Engineer: The target is a recombinase from the Bacillus cereus group.

Target sequence: MFVDKASGRHFDRPQFNLSTLSSKQLFLIEETYPKWKNREISGVKFMELLELKKNTFYKIIKEYEGTLN

Starting nanobody sequence: DVQLQESGGGSVQAGGSLTLSCTASGLDFPFHRMGWYRQAPGKERELIATITYGGSTTYKDSVQGRFIITRDNTGDNTKSTVTLQMNRLKPEDTAVYYCNTLDLRTRQQTWGQGTRVTVSS

Backbone model:
């Protein structure tokens, strides 16, 4: 009797960072972030455009802000 | 590999204008942020203008209103050309100007070799 065990490795997802965003999400974050900072768009609308939940959104925004300098 | 080709530097009298150009080729996707830095003798390199793929811009306060960055992307998303129109130049604008790309996915930057701008009183 052979017992086959698949590798126990799971991909640890979701880990959300800038490198995992879609091309659409990257485009939108670049174009929408200054509007959000200038109070032209709400954080709720910004999250909706990026299709991100609140906690993931703020993690992504923190990483994005690291690219500004 | 991203490659940058800069042009347009030179000497000009105070109050004059110059246009710098930079073409980025070899892009592996279209969403590289581009910009211009400059470095005057004895000073740190400083960011003076950025432009996104979609055309959103930022400027350092010292150049706001005098410099205009623009960007033209090819339809196949393999090349982008940015220009920096520099108006009402002052002697303190004298520096080597560097074109830059930033890959947002990796934070990897690519730099041009620099083009010298000299503004005489």
């Amino acid at each position: 009797m052979f017992v086959d065990k698949a590798s126990g490795r799971h991909f640890d997802r979701p880990q959300f960072n800038l490198s995992t965003l879609s091309s659409k999400q990257l485009f939108l974050i670049e174009e929408t972030y200054p509007k959000w900072k200038n109070r032209e768009i709400s954080g709720v609308k910004f999250m909706e455009l990026l299709e991100l939940k609140k906690n993931t959104f703020y993690k992504i925004i923190k990483e994005y802000e690291g690219t500004l300098n | 590999d991203v490659q940058l080709q800069e042009s347009g530097g030179g000497s000009v009298q105070a109050g004059g204008s110059l246009t710098l150009s930079c073409t980025a080729s070899g892009l592996d996707f279209p969403f590289h942020r581009m910009g211009w830095y400059r470095q005057a003798p004895g000073k740190e390199r400083e960011l003076i203008a950025t432009i996104t793929y979609g055309g959103s811009t930022t400027y350092k306060d010292s150049v706001q209103g005098r410099f205009i960055i623009t960007r033209d992307n090819t339809g196949d998303n393999t090349k982008s050309t940015v220009t920096l129109q520099m108006n009402r130049l002052k002697p303190e604008d004298t520096a080597v100007y560097y074109c830059n790309t930033l890959d947002l996915r990796t934070r990897q930057q690519t730099w041009g070799q620099g083009t010298r701008v000299t503004v005489s009183s």

Analyst: All structures and outcomes here are computed predictions rather than measurements, so real binding may differ.

Engineer: The first round makes Q109R in the binder's CDR3. What happens?

Analyst: Predicted binding is stronger, and this becomes the current lead. The glutamine has no steady target contact, whereas the longer arginine hydrogen bonds to the backbone of target T67. Binder L104 also gains contact with target Y64.

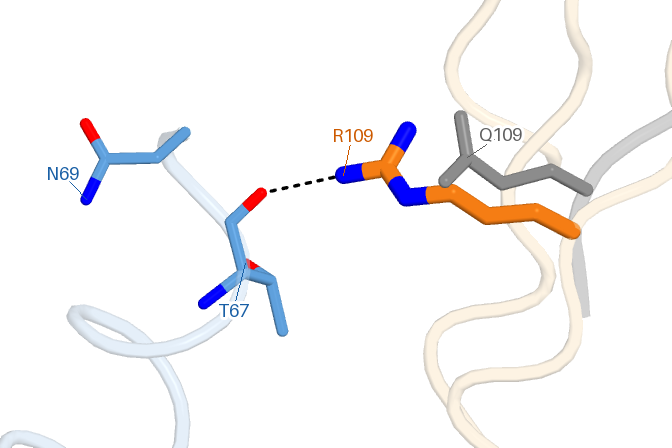
Q109R beside target T67 and N69, with the old side chain gray, the new one orange and target residues blue. The close-ups each come from a single predicted structure, whose polar contacts are dashed; the text follows the consensus of the predictions, so the two can differ.

Engineer: What about R107Q, in the same loop?

Analyst: The calculation favors it, so it is kept. Arginine forms a salt bridge with target E63. Glutamine hydrogen bonds there instead, stays against target T67 and adds contact with target L18. That fit may outweigh the lost charge pairing, even though binder Y53 also loses contact with target F27.

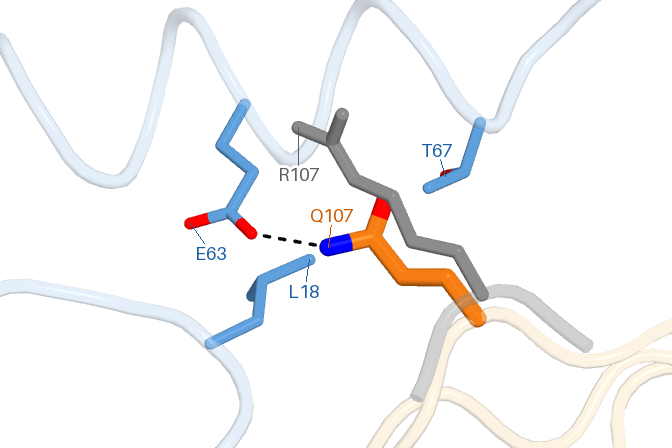
R107Q with target L18, E63 and T67.

Engineer: How does G54L in CDR2 fare?

Analyst: Predicted affinity is lower, so glycine stays. Leucine rests against target F27 and E31, which glycine only grazes, but binder Q107 loses contact with target T67. Extra bulk here may shift how the rest of the binder sits.

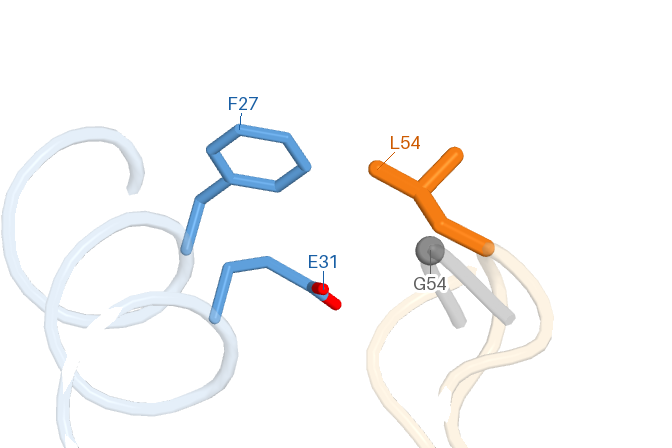
G54L with target F27 and E31.

Engineer: Suppose F31P in CDR1 comes together with Q107R and R109Q.

Analyst: The combination is disfavored by the calculation and dropped. Binder F31 lies against target S23 and F27, while proline only brushes F27. R107 makes just glancing contacts, without the hydrogen bond to target E63, and Q109 loses the bond to target T67. Undoing both earlier gains probably contributes, but the proline's own effect is not isolated.

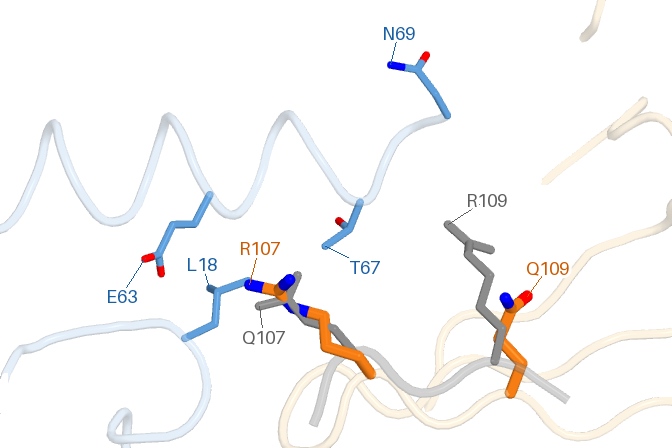
Q107R and R109Q with target L18, E63, T67 and N69.

Engineer: What does R33A do in CDR1?

Analyst: Predicted binding is far weaker, and the current lead stands. Binder R33 forms a salt bridge with target E30 and hydrogen bonds to both the side chain and backbone of target T67. Alanine's methyl group can do neither. The variant cannot be placed reliably on the target, which suggests that arginine anchors the interface.

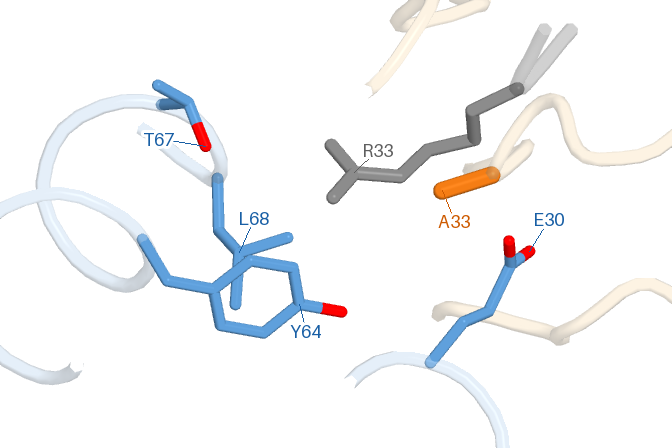
R33A with target E30, Y64, T67 and L68.

Engineer: The next round combines F29L and F31I in CDR1 with Q107K in CDR3. What is the result?

Analyst: Predicted affinity is higher, and all three changes enter the current lead. Binder position 29 moves from target L26 to S23, while position 31 keeps S23 and trades target F27 for L26. K107 retains glutamine's contacts with target L18, E63 and T67, with a salt bridge to E63 replacing the hydrogen bond. Either the charge pairing or the smaller CDR1 side chains could help, and their shares cannot be separated.

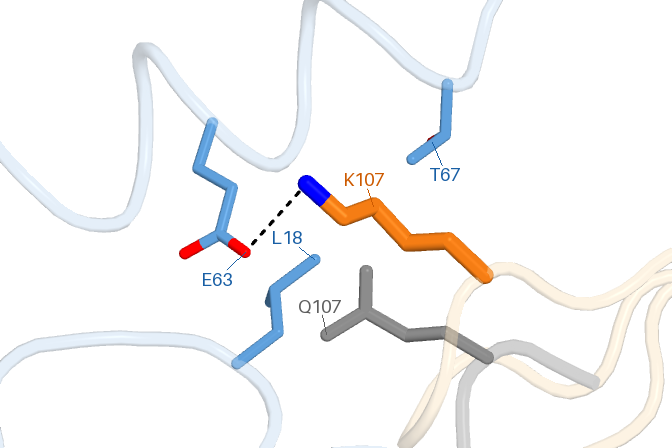
Q107K with target L18, E63 and T67.

Engineer: And T52Y in CDR2?

Analyst: It is predicted to be strongly deleterious, so threonine remains. Both residues touch target E30, but tyrosine loses the hydrogen bond to target E31. Binder L104 also comes away from target Y64 and T67. The large ring probably cannot put its hydroxyl where threonine does, and may displace the binder.

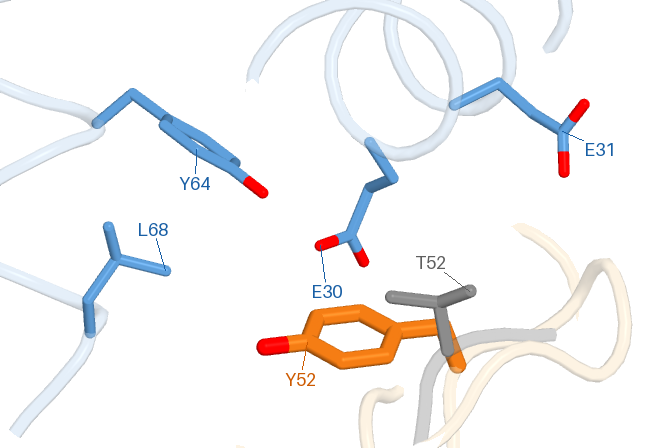
T52Y with target E30, E31, Y64 and L68.

Engineer: What follows from I31N in CDR1, with L104I and K107Q in CDR3?

Analyst: Predicted binding is weaker, and none is kept. Polar N31 only skims target S23 and L26, where isoleucine sits closely. Binder L104 spans target L26, E30, Y64 and T67, but isoleucine, which branches nearer the backbone, keeps only E30. Q107 exchanges the salt bridge with target E63 for a hydrogen bond. Reduced nonpolar contact is a plausible cause, though no single change can be blamed.

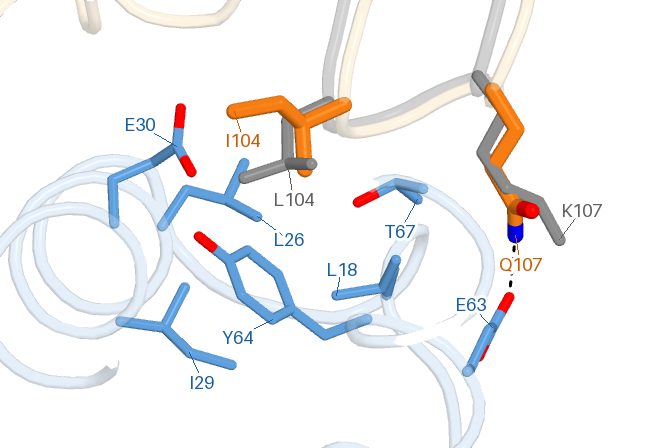
L104I and K107Q with target L18, L26, I29, E30, E63, Y64 and T67.

Engineer: How about R33F, putting an aromatic ring in CDR1?

Analyst: The calculation strongly disfavors it, so arginine stays. No dependable bound arrangement emerges. Phenylalanine is large but lacks the charge and hydrogen bond donors that engage target E30 and T67, so bulk alone appears insufficient.

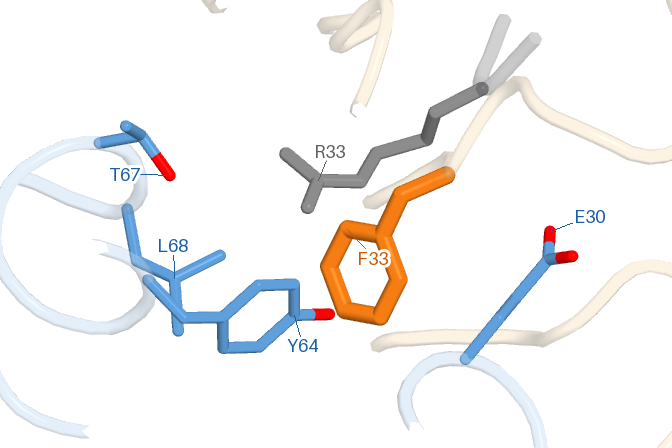
R33F with target E30, Y64, T67 and L68.

Engineer: What if G54R in CDR2 accompanies L104M and R105G in CDR3?

Analyst: Predicted affinity is much lower, and the current lead is unchanged. R54 lies against target F27 and E31 but loses the backbone hydrogen bond that glycine makes to E31 in this lead. M104 keeps target E30, Y64 and T67 while losing L26. G105 also gives up L26, forming a backbone hydrogen bond with target S19 instead. Crowding at binder position 54 and the loss around target L26 could both matter.

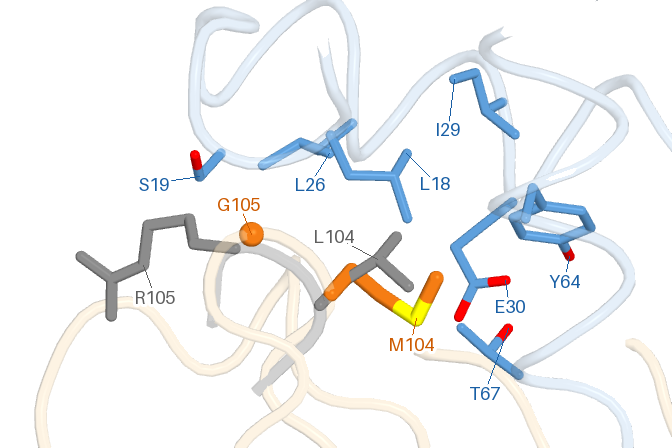
L104M and R105G with target L18, S19, L26, I29, E30, Y64 and T67.

Engineer: What happens with K107S in CDR3?

Analyst: Predicted binding is much weaker, so lysine is retained. Serine loses the salt bridge to target E63 and the contact with L18, and scarcely reaches T67. Binder L104 also loses target Y64. Serine seems too short to span this part of the site.

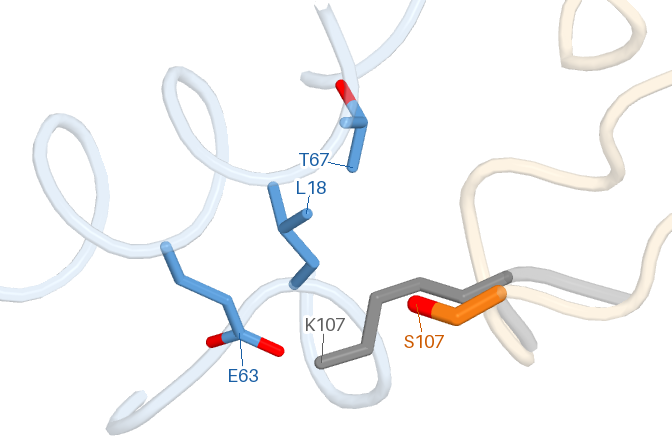
K107S with target L18, E63 and T67.

Engineer: And L29R in CDR1?

Analyst: It is predicted to be neutral, and the current lead keeps leucine. L29 touches target S23, whereas arginine finds no steady partner. Binder I31 loses target S23 and L26, but binder H32 picks up L26 and binder R105 hydrogen bonds to the backbone of target S19. These shifts may roughly cancel.

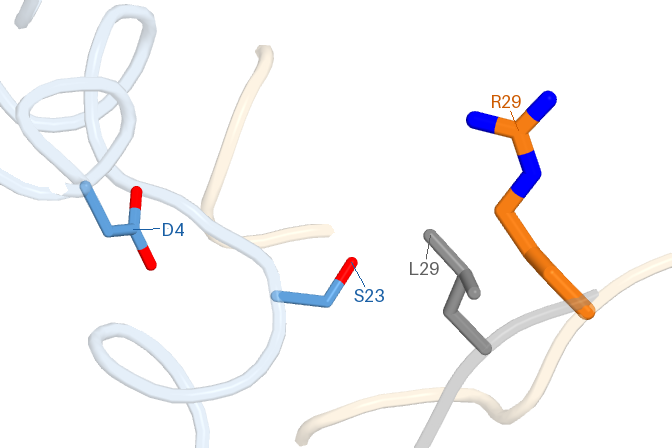
L29R with target D4 and S23.

Engineer: How does K107R in CDR3 compare?

Analyst: Predicted affinity is lower, so lysine stays. Arginine preserves the salt bridge with target E63 but loses lysine's close fit against target L18, E63 and T67. Since the calculation also prefers glutamine to arginine here, fit appears to matter beyond charge alone.

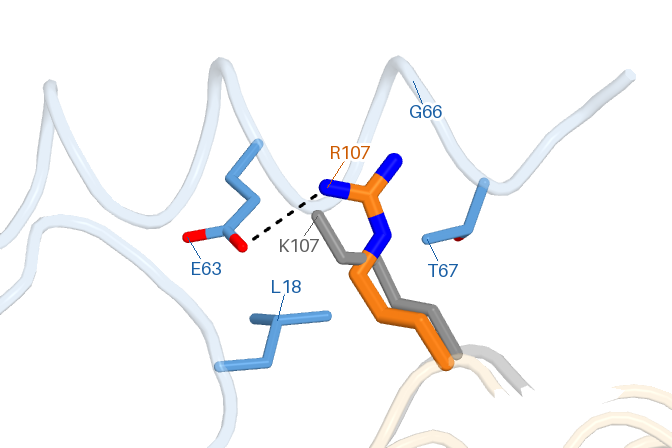
K107R with target L18, E63, G66 and T67.

Engineer: What does the round with R33S in CDR1 show?

Analyst: The change is predicted to be highly deleterious and is discarded. Serine makes only faint contact with target E30, without the salt bridge or the hydrogen bonds to target T67. As with alanine and phenylalanine, it probably lacks the needed combination of reach and charge.

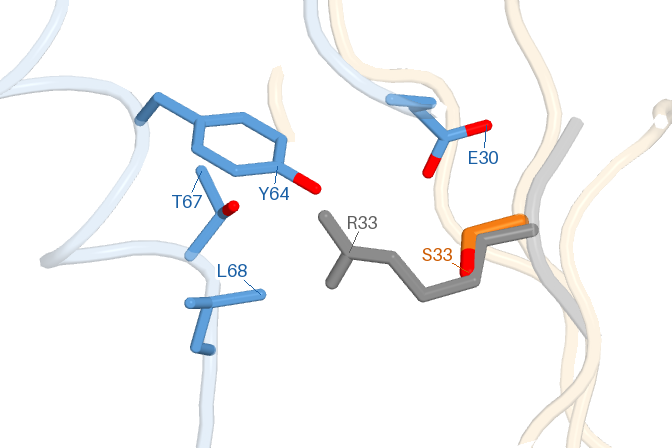
R33S with target E30, Y64, T67 and L68.

Engineer: What about R109Q on its own, in CDR3?

Analyst: The calculation disfavors it, and arginine is kept. The hydrogen bond to the backbone of target T67 disappears. Binder L104 also loses target Y64 and T67, and binder K107 loses T67. This agrees with the first round and suggests that R109 helps seat the neighboring CDR3 residues.

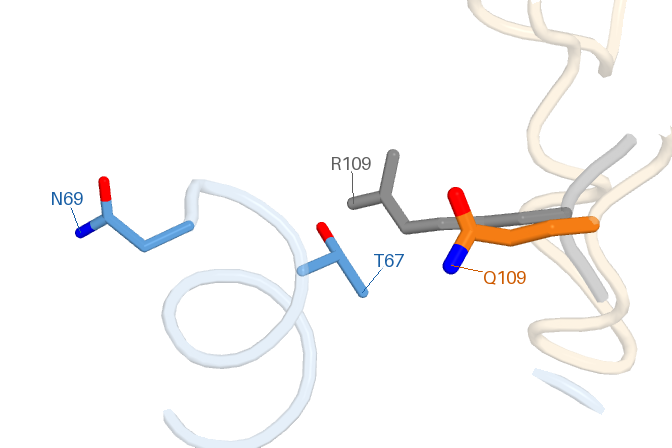
R109Q with target T67 and N69.

Engineer: And G54V in CDR2?

Analyst: Predicted binding is far weaker, so glycine remains. Valine contacts target F27 but forfeits the backbone hydrogen bond to target E31. A new backbone bond between binder R105 and target S19 does not compensate. Every variant with a side chain here is disfavored, suggesting that the loop needs glycine's small size or backbone freedom.

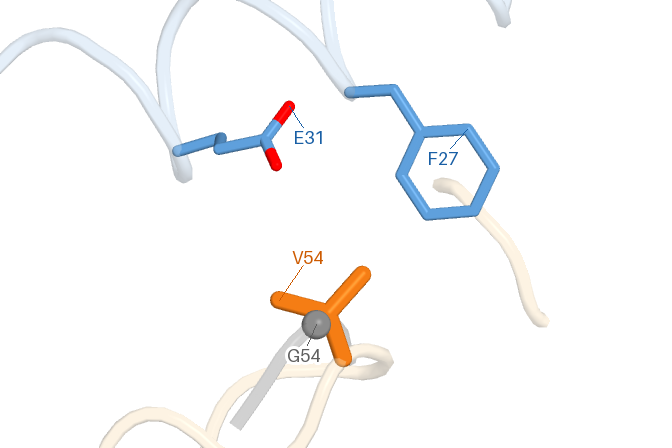
G54V with target F27 and E31.

Engineer: Which design is best overall?

Analyst: The lead from the sixth round, carrying F29L, F31I, R107K and Q109R relative to the start. Its predicted binding is far stronger than the starting nanobody's, with moderate confidence in the modelled interface.

Final sequence: DVQLQESGGGSVQAGGSLTLSCTASGLDLPIHRMGWYRQAPGKERELIATITYGGSTTYKDSVQGRFIITRDNTGDNTKSTVTLQMNRLKPEDTAVYYCNTLDLRTKQRTWGQGTRVTVSS

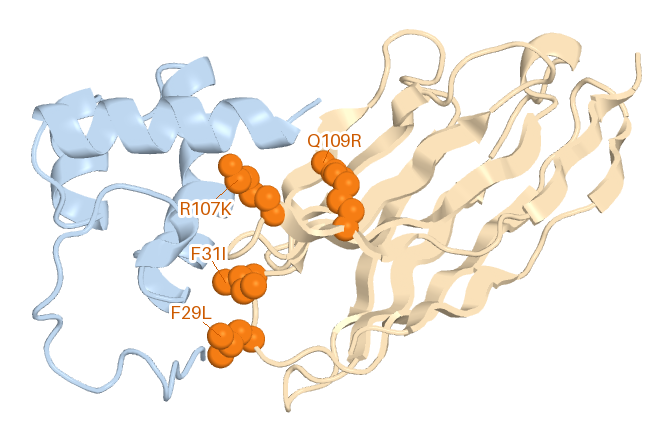
The final complex, with the target pale blue, the binder pale orange and side chains that differ from the start as orange spheres.

Engineer: What does this target want from a binder?

Analyst: The predictions favor a binder that pairs with the acidic residues on the target's helices while covering the nonpolar surface beside them. The clearest preference is arginine at binder position 33, linking target E30 and T67. In CDR2, they favor a small hydrogen bonding threonine at 52 and glycine at 54, both facing target E31.

In CDR3, they favor arginine at 109 to reach the backbone of target T67, and lysine at 107 to pair with target E63 while lying against L18 and T67. Leucine at binder 104 and a nonpolar residue at 31 appear to suit the surface around target L26, though that evidence comes from combined changes. Binder position 29 seems more tolerant.

The predictions argue against replacing binder R33, adding bulk at 52 or 54, shortening 107 to serine, or treating arginine and lysine as interchangeable there.